Student: Which surface of the target, pyocin activator protein PrtN, does this minibinder cover?

Tutor: The site is mainly the N-terminal helix and its flanking loops, with a small patch from farther along the chain. All structures here, and all verdicts on whether binding rises, falls or holds, are computed rather than measured.

Student: The target sequence is MNTQFLLMAQYDGAAIIPLERVCADYFSHLTPEKMKMKVAAGEIDLPLVRMENSQKSARGVHLTDLANYLDERHRTAKEEHEKLMGRRTLRRAS

The binder starts as DFIKDWINLFKIALKLIDSPEDLKIAKRLLKKLERKLKREKISKKKRKEYKEQIEEFKKKIEEAEQ

Structure prediction before any mutation:
Amino acid sequence: MNTQFLLMAQYDGAAIIPLERVCADYFSHLTPEKMKMKVAAGEIDLPLVRMENSQKSARGVHLTDLANYLDERHRTAKEEHEKLMGRRTLRRAS
Amino acid sequence: DFIKDWINLFKIALKLIDSPEDLKIAKRLLKKLERKLKREKISKKKRKEYKEQIEEFKKKIEEAEQ
Repeated sequence: MNTQFLLMAQYDGAAIIPLERVCADYFSHLTPEKMKMKVAAGEIDLPLVRMENSQKSARGVHLTDLANYLDERHRTAKEEHEKLMGRRTLRRAS
Repeated sequence: DFIKDWINLFKIALKLIDSPEDLKIAKRLLKKLERKLKREKISKKKRKEYKEQIEEFKKKIEEAEQ
């Protein structure tokens, strides 16, 4: 499934999605301010776009960067799940 | 420009098509863009350019369905 197409459908083809909306949809435990802090700390690998040249400016997320982020989280989750299933398979083969 | 950015995003997504479901979503998105283009206040020149790109996308989708 193409995540880019799915996000275009969700956000009506917007290239930049307001950070508030990204948080509500994909980071429901974070306020935009906490999201900014986690991105700055390198805890969330998701570039934030300043809508103006001011530090106070609203932030957005480019749709392709969000798609890439979600795909990477999915890939990592699959790898961890497969490791767990490998352990369970070895135990059951006894 | 919203429509120009939309078209660039759509071009990226077309290169990544890997299922019939992707083609179905692509058709739906293209219909939404056509509706938006009819309502958008843009020059006749830009409208023509965007319509030409939409027709190219329709051809690529039809070819991918074959």

The first substitution is alanine 13 to histidine, in the binder's first helix. Would it disrupt binding?

Tutor: The starting design has no reliable pose, so Ala13 has no known partners. Yes, predicted binding is weaker. The variant also lacks a reliable pose, leaving the cause unclear.

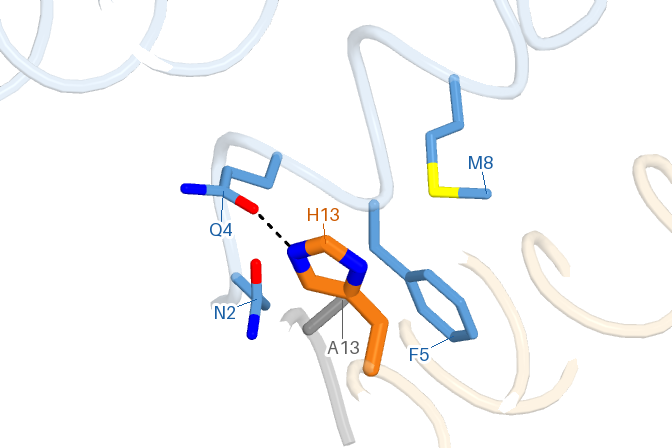
Alanine 13 to histidine near target Asn2, Gln4, Phe5 and Met8, with the old side chain gray, the new one orange and target residues blue. The close-ups each come from a single predicted structure, whose polar contacts are dashed; some don't hold up in repeat predictions, and the text doesn't count them.

Student: Binder Leu29, in the second helix, likewise has no established contacts. Does leucine 29 to tyrosine impair binding?

Tutor: Yes, binding is predicted to suffer. Again, no dependable pose explains why, and the start remains the working design.

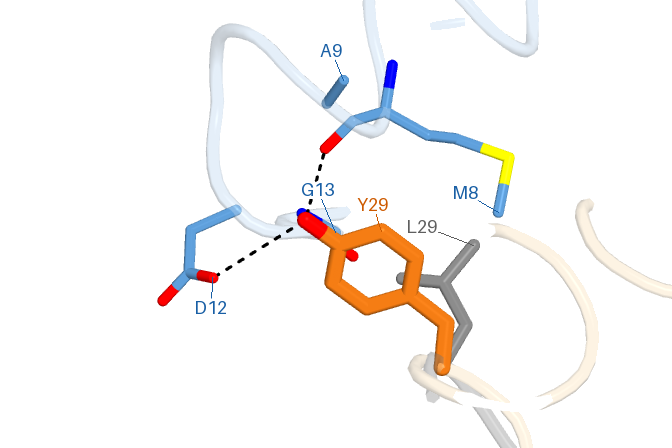
Leucine 29 to tyrosine near target Met8, Ala9, Asp12 and Gly13.

Student: Next come tryptophan 6 to phenylalanine and alanine 26 to glycine, one in each helix, neither with known partners. Is this variant a stronger binder?

Tutor: Yes, far stronger in the prediction, and it becomes the working design. A clear pose appears, with Phe6 against target Met8 and Gly13, and Gly26 grazing target Phe5. Smaller residues may let the helices settle closer, though neither substitution can be credited alone.

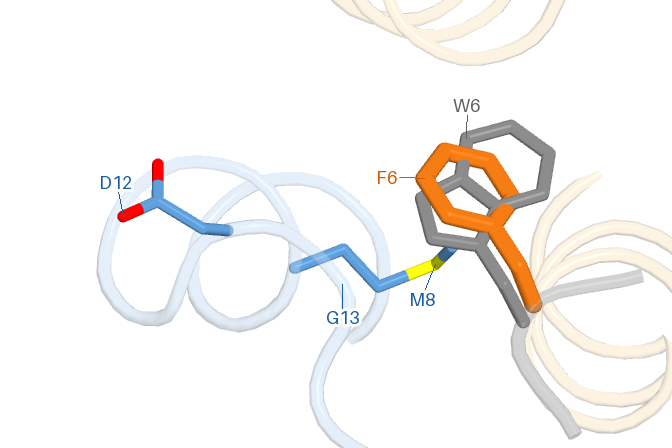
Tryptophan 6 to phenylalanine near target Met8, Asp12 and Gly13.

Student: In the first helix, Asp5 rests on target Ala15, and Leu16 brushes target Asn2 and Gln4. Do aspartate 5 to tyrosine and leucine 16 to valine disrupt association?

Tutor: Yes, modelled association weakens. Tyr5 keeps the Ala15 contact, Val16 forms a backbone hydrogen bond to Asn2, and binder Asp22 gains contact with target Met1. These contacts don't explain the loss.

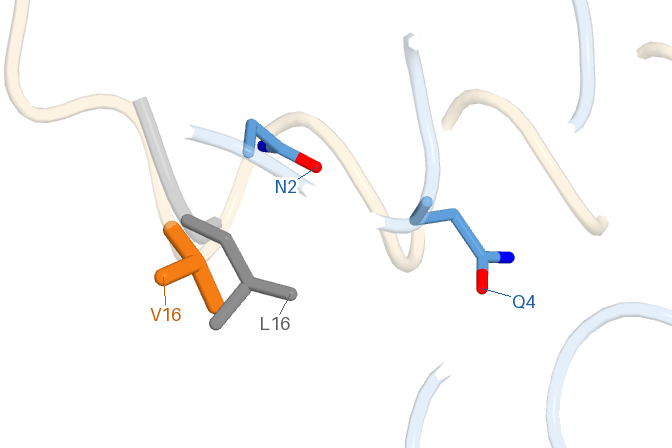
Leucine 16 to valine near target Asn2 and Gln4.

Student: Asp22, in the second helix, lies against target Asn2 and hydrogen-bonds to its backbone. Would aspartate 22 to leucine, with aspartate 5 to isoleucine beside target Ala15, disrupt binding?

Tutor: Yes, severely, in the prediction, and the pose becomes uncertain. Leucine's side chain cannot make that hydrogen bond, a plausible cause, although two residues change.

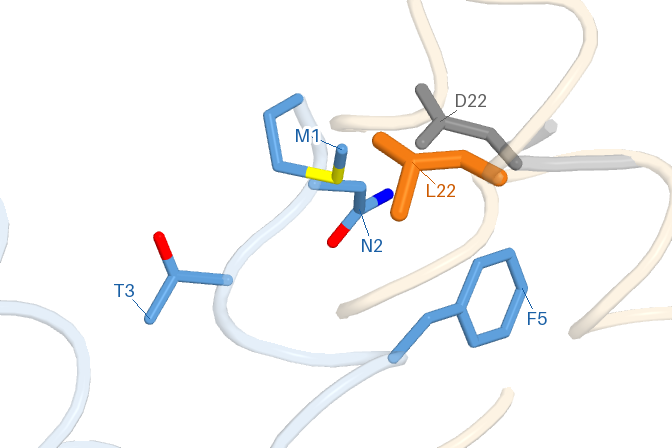
Aspartate 22 to leucine near target Met1, Asn2, Thr3 and Phe5.

Student: Leu29 now sits against target Phe5, Met8 and Ala9. Does leucine 29 to glutamate, with aspartate 22 to glutamate beside target Asn2, impair binding?

Tutor: Yes, predicted binding falls sharply, with no reliable pose. A charge probably suits that nonpolar patch poorly, and the longer Glu22 may misplace its hydrogen bond.

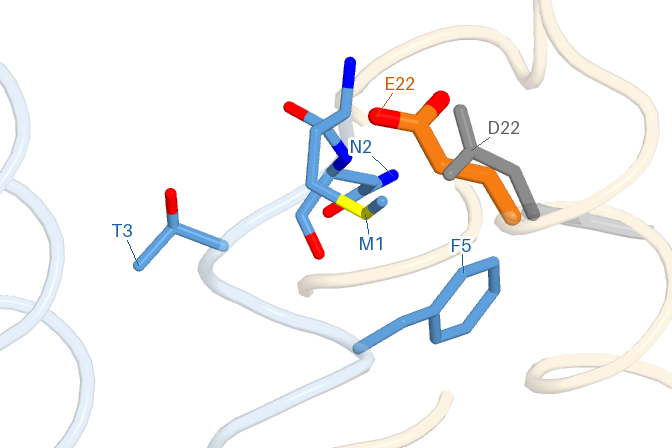
Aspartate 22 to glutamate near target Met1, Asn2, Thr3 and Phe5.

Student: Ile12, in the first helix, leans on target Gln4. Does isoleucine 12 to asparagine give a stronger binder?

Tutor: No, it's expected to be weaker. Asn12 only skims Gln4, suggesting that isoleucine's nonpolar bulk fits better, even against a polar neighbour.

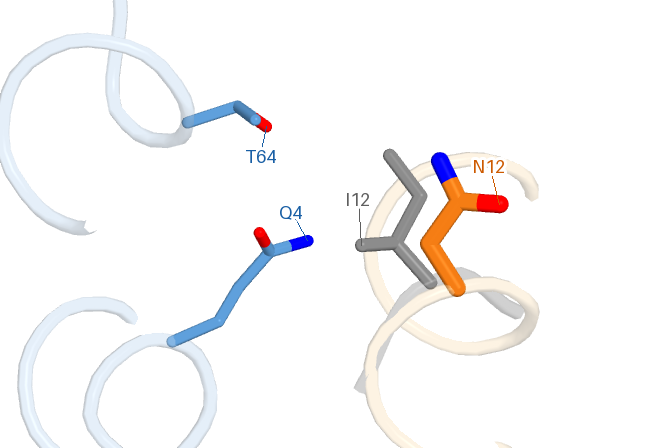
Isoleucine 12 to asparagine near target Gln4 and Thr64.

Student: Phe2, early in the first helix, covers target Gly13. Does phenylalanine 2 to tryptophan, with aspartate 22 to glutamate again beside target Asn2, disrupt association?

Tutor: Yes, computed association drops steeply, and no pose is trustworthy. Glu22 is common to two large losses, which casts suspicion on it, but the bulkier Trp2 could also contribute.

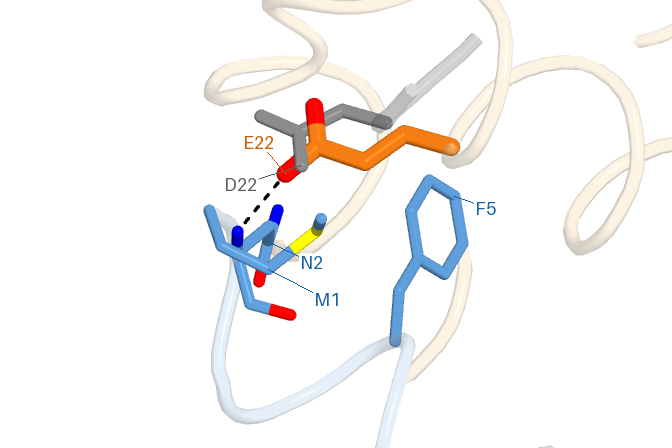
Aspartate 22 to glutamate near target Met1, Asn2 and Phe5.

Student: Leu9, in the first helix, contacts target Met8, Ala15 and Leu63, and its backbone hydrogen-bonds to Gln4. Lys32, in the second, forms a salt bridge with target Asp12. Would leucine 9 to lysine and lysine 32 to glutamine disrupt binding?

Tutor: Yes, the predicted loss is large, and the pose is no longer dependable. Lys9 would bring charge into a hydrophobic hollow, while Gln32 gives up the salt bridge; either could matter.

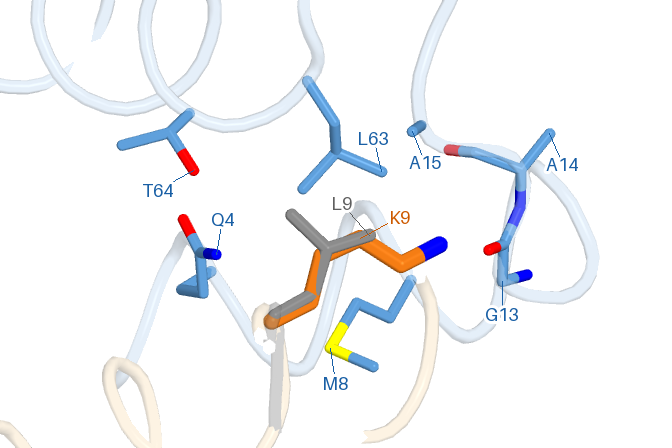
Leucine 9 to lysine near target Gln4, Met8, Ala15 and Leu63.

Student: Asp18, in the loop between the helices, hydrogen-bonds to the backbone of target Met1. Does aspartate 18 to glutamate impair binding?

Tutor: No, predicted binding is left intact. Glu18 makes the same bond, perhaps because the loop accommodates its length. The working design keeps Asp18.

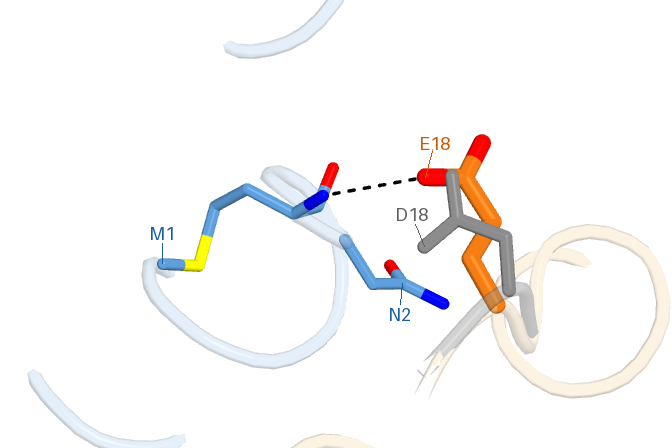
Aspartate 18 to glutamate near target Met1 and Asn2.

Student: Ile25, in the second helix, meets target Phe5 and Leu6, while Lys32 pairs with target Asp12. Do isoleucine 25 to methionine and lysine 32 to leucine make a stronger binder?

Tutor: No, it's modelled to bind about as well, and isn't carried forward. Met25 touches Phe5 and Ala9, and Leu32 rests against Asp12. Binder Lys36 takes over the salt bridge, possibly compensating.

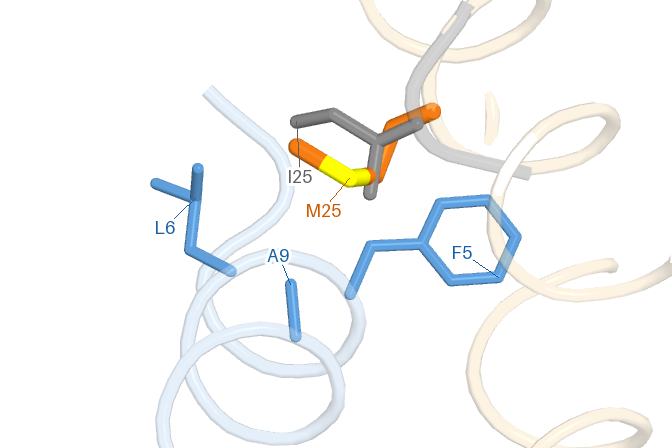
Isoleucine 25 to methionine near target Phe5, Leu6 and Ala9.

Student: Phe10, in the first helix, presses on target Phe5 and Met8. Does phenylalanine 10 to leucine, with aspartate 22 to threonine beside target Asn2, disrupt association?

Tutor: Yes, predicted association is badly disrupted, with no reliable pose. Losing the aromatic ring, the carboxylate or both could be responsible.

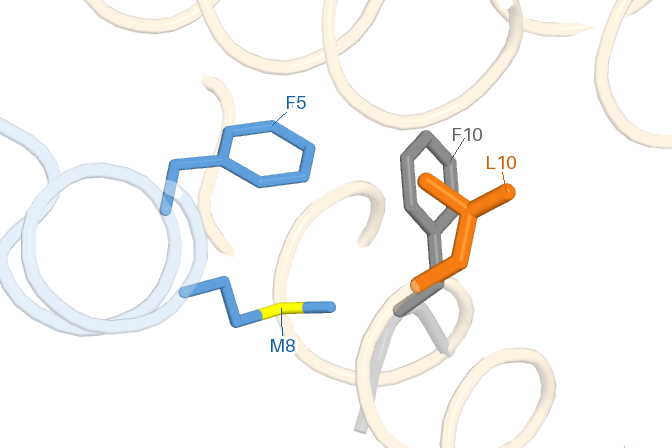
Phenylalanine 10 to leucine near target Phe5 and Met8.

Student: Would aspartate 5 to isoleucine, at target Ala15, disrupt binding when paired with leucine 16 to asparagine, at the fringe of target Asn2 and Gln4?

Tutor: Yes, modelled binding weakens. Ile5 still touches Ala15 and Asn16 makes a backbone hydrogen bond to Asn2, but binder Phe2 loses target Gly13, which may account for it. Since a pose survives with Ile5, the earlier collapse more likely involves Leu22.

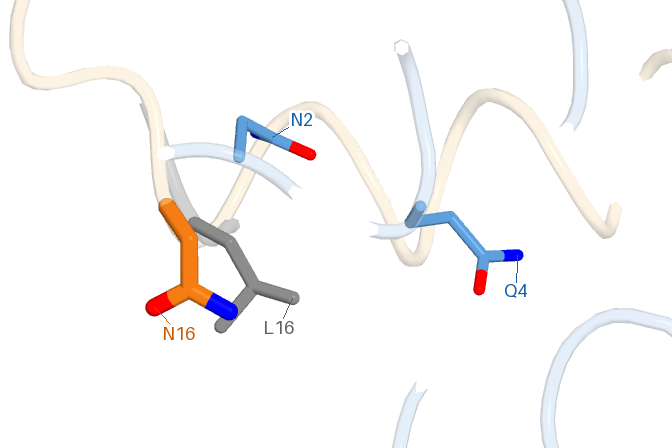
Leucine 16 to asparagine near target Asn2 and Gln4.

Student: Back at Ile12, which rests on target Gln4, does isoleucine 12 to lysine impair binding?

Tutor: Yes, it's predicted to. Lys12 makes only glancing contact with target Gln4 and Thr64. Like asparagine, it seems a poor replacement for a compact nonpolar side chain.

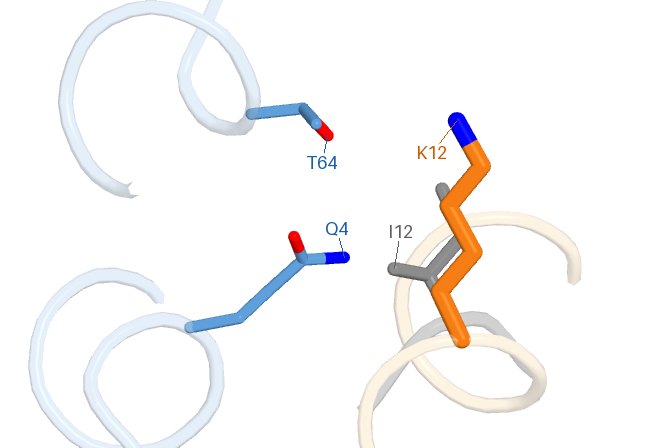
Isoleucine 12 to lysine near target Gln4 and Thr64.

Student: Ile17, in the loop, touches target Phe5, and Lys32 still pairs with target Asp12. Do isoleucine 17 to valine and lysine 32 to asparagine make a stronger binder?

Tutor: Yes, stronger in the prediction, and both enter the working design. Val17 keeps Phe5, binder Leu14 now reaches it too, and Asn32 has no lasting target contact. Better packing around Phe5 may outweigh the lost salt bridge, but the two substitutions aren't separated.

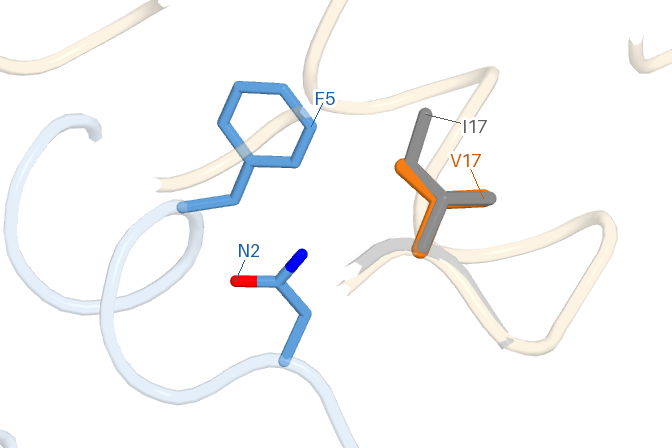
Isoleucine 17 to valine near target Asn2 and Phe5.

Student: In the first helix, Phe6 covers target Met8 and Gly13, and Leu14 meets target Phe5. Do phenylalanine 6 to lysine and leucine 14 to glutamate disrupt association?

Tutor: Yes, computed association is greatly reduced, and the pose becomes uncertain. Both put charges on nonpolar surface, where shedding water is probably costly.

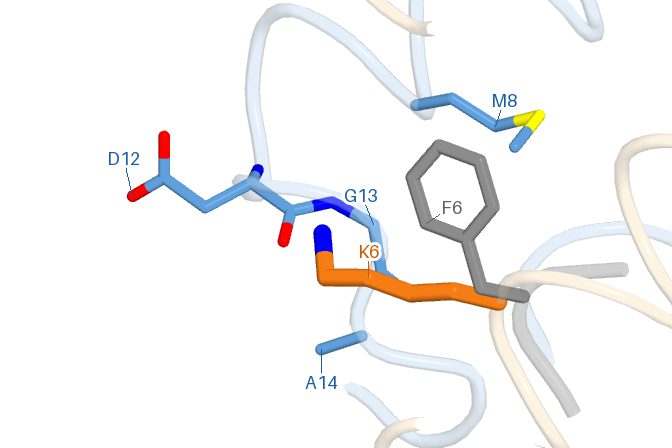
Phenylalanine 6 to lysine near target Met8, Asp12, Gly13 and Ala14.

Student: Would leucine 14 to isoleucine alone, at that contact with target Phe5, disrupt binding?

Tutor: Yes, predicted binding declines. Ile14 still touches Phe5, so the contacts don't explain it. Branching near the backbone may suit this helix less well.

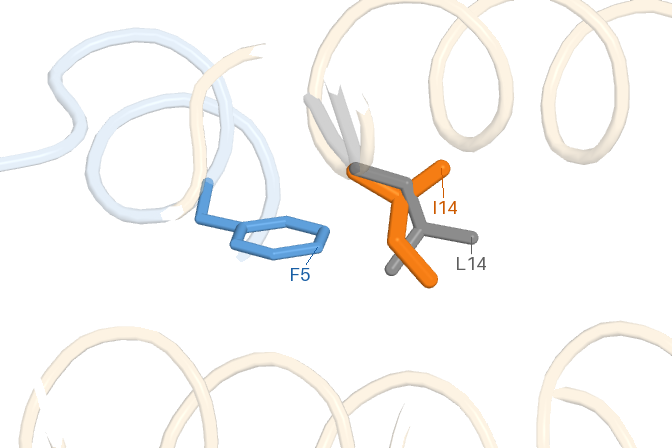
Leucine 14 to isoleucine near target Phe5.

Student: Ala13 now sits against target Gln4 and Phe5, with a backbone hydrogen bond to Asn2. Does alanine 13 to glycine impair binding?

Tutor: No, predicted binding improves greatly, making this the working design. Gly13 keeps the hydrogen bond, binder Ile12 gains target Thr64, and binder Lys36 forms a salt bridge with target Asp12. Removing the methyl probably allows a closer approach, consistent with bulky histidine faring worse at the start.

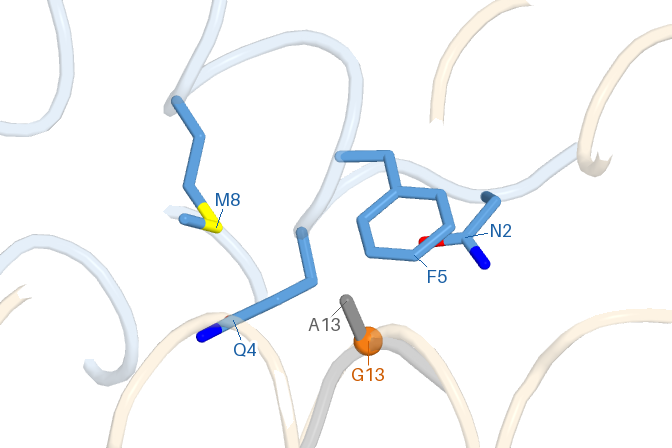
Alanine 13 to glycine near target Asn2, Gln4, Phe5 and Met8.

Student: Leu14 now just grazes target Phe5, while Ile25 contacts target Phe5 and Leu6. Do leucine 14 to isoleucine and isoleucine 25 to methionine give a stronger binder?

Tutor: No, it's predicted to be far weaker, without a reliable pose. Earlier, Ile14 costs binding alone and Met25 is tolerated alongside Leu32. Perhaps this design leaves less room around Phe5 for the pair.

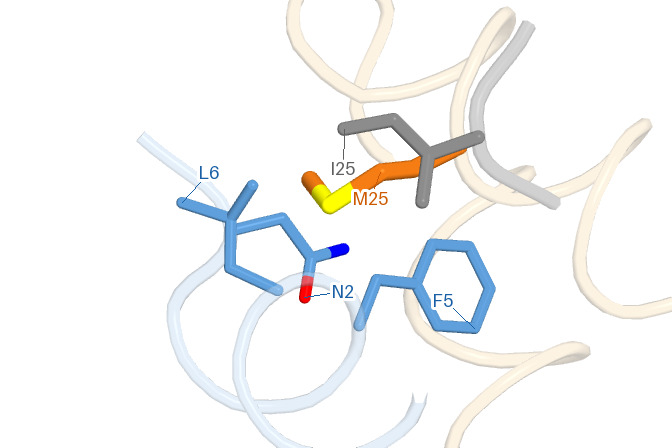
Isoleucine 25 to methionine near target Asn2, Phe5 and Leu6.

Student: Which design comes out best?

Tutor: The one carrying Phe6, Gly13, Val17, Gly26 and Asn32, with a confident pose and far better predicted binding than the start: DFIKDFINLFKIGLKLVDSPEDLKIGKRLLKNLERKLKREKISKKKRKEYKEQIEEFKKKIEEAEQ

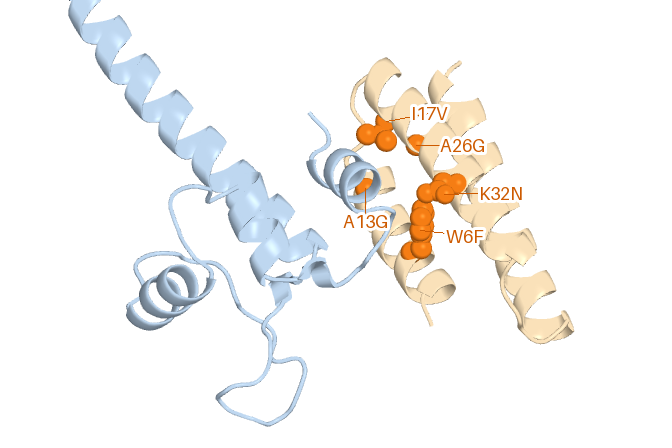
The final complex, with the target pale blue, the binder pale orange and side chains that differ from the start as orange spheres.

Student: So what does this target want from a binder?

Tutor: The predictions favor nonpolar cover for target Phe5 and Met8, supplied by binder Phe6, Leu9, Phe10, Val17, Ile25 and Leu29. Binder Phe2 covers target Gly13, and Ile12 suits target Gln4 and Thor64's neighbourhood better than the polar replacements tried. Binder position 13 does best as glycine, with its backbone bonded to target Asn2; glycine at 26 may help too.

At the edges, they favor binder Asp22 beside target Asn2, though every replacement comes with a second substitution. Target Asp12 takes a hydrogen bond from binder Asn32 and a salt bridge from Lys36. The things to avoid appear to be charges on the hydrophobic face, bulk at binder position 13, and isoleucine in place of binder Leu14.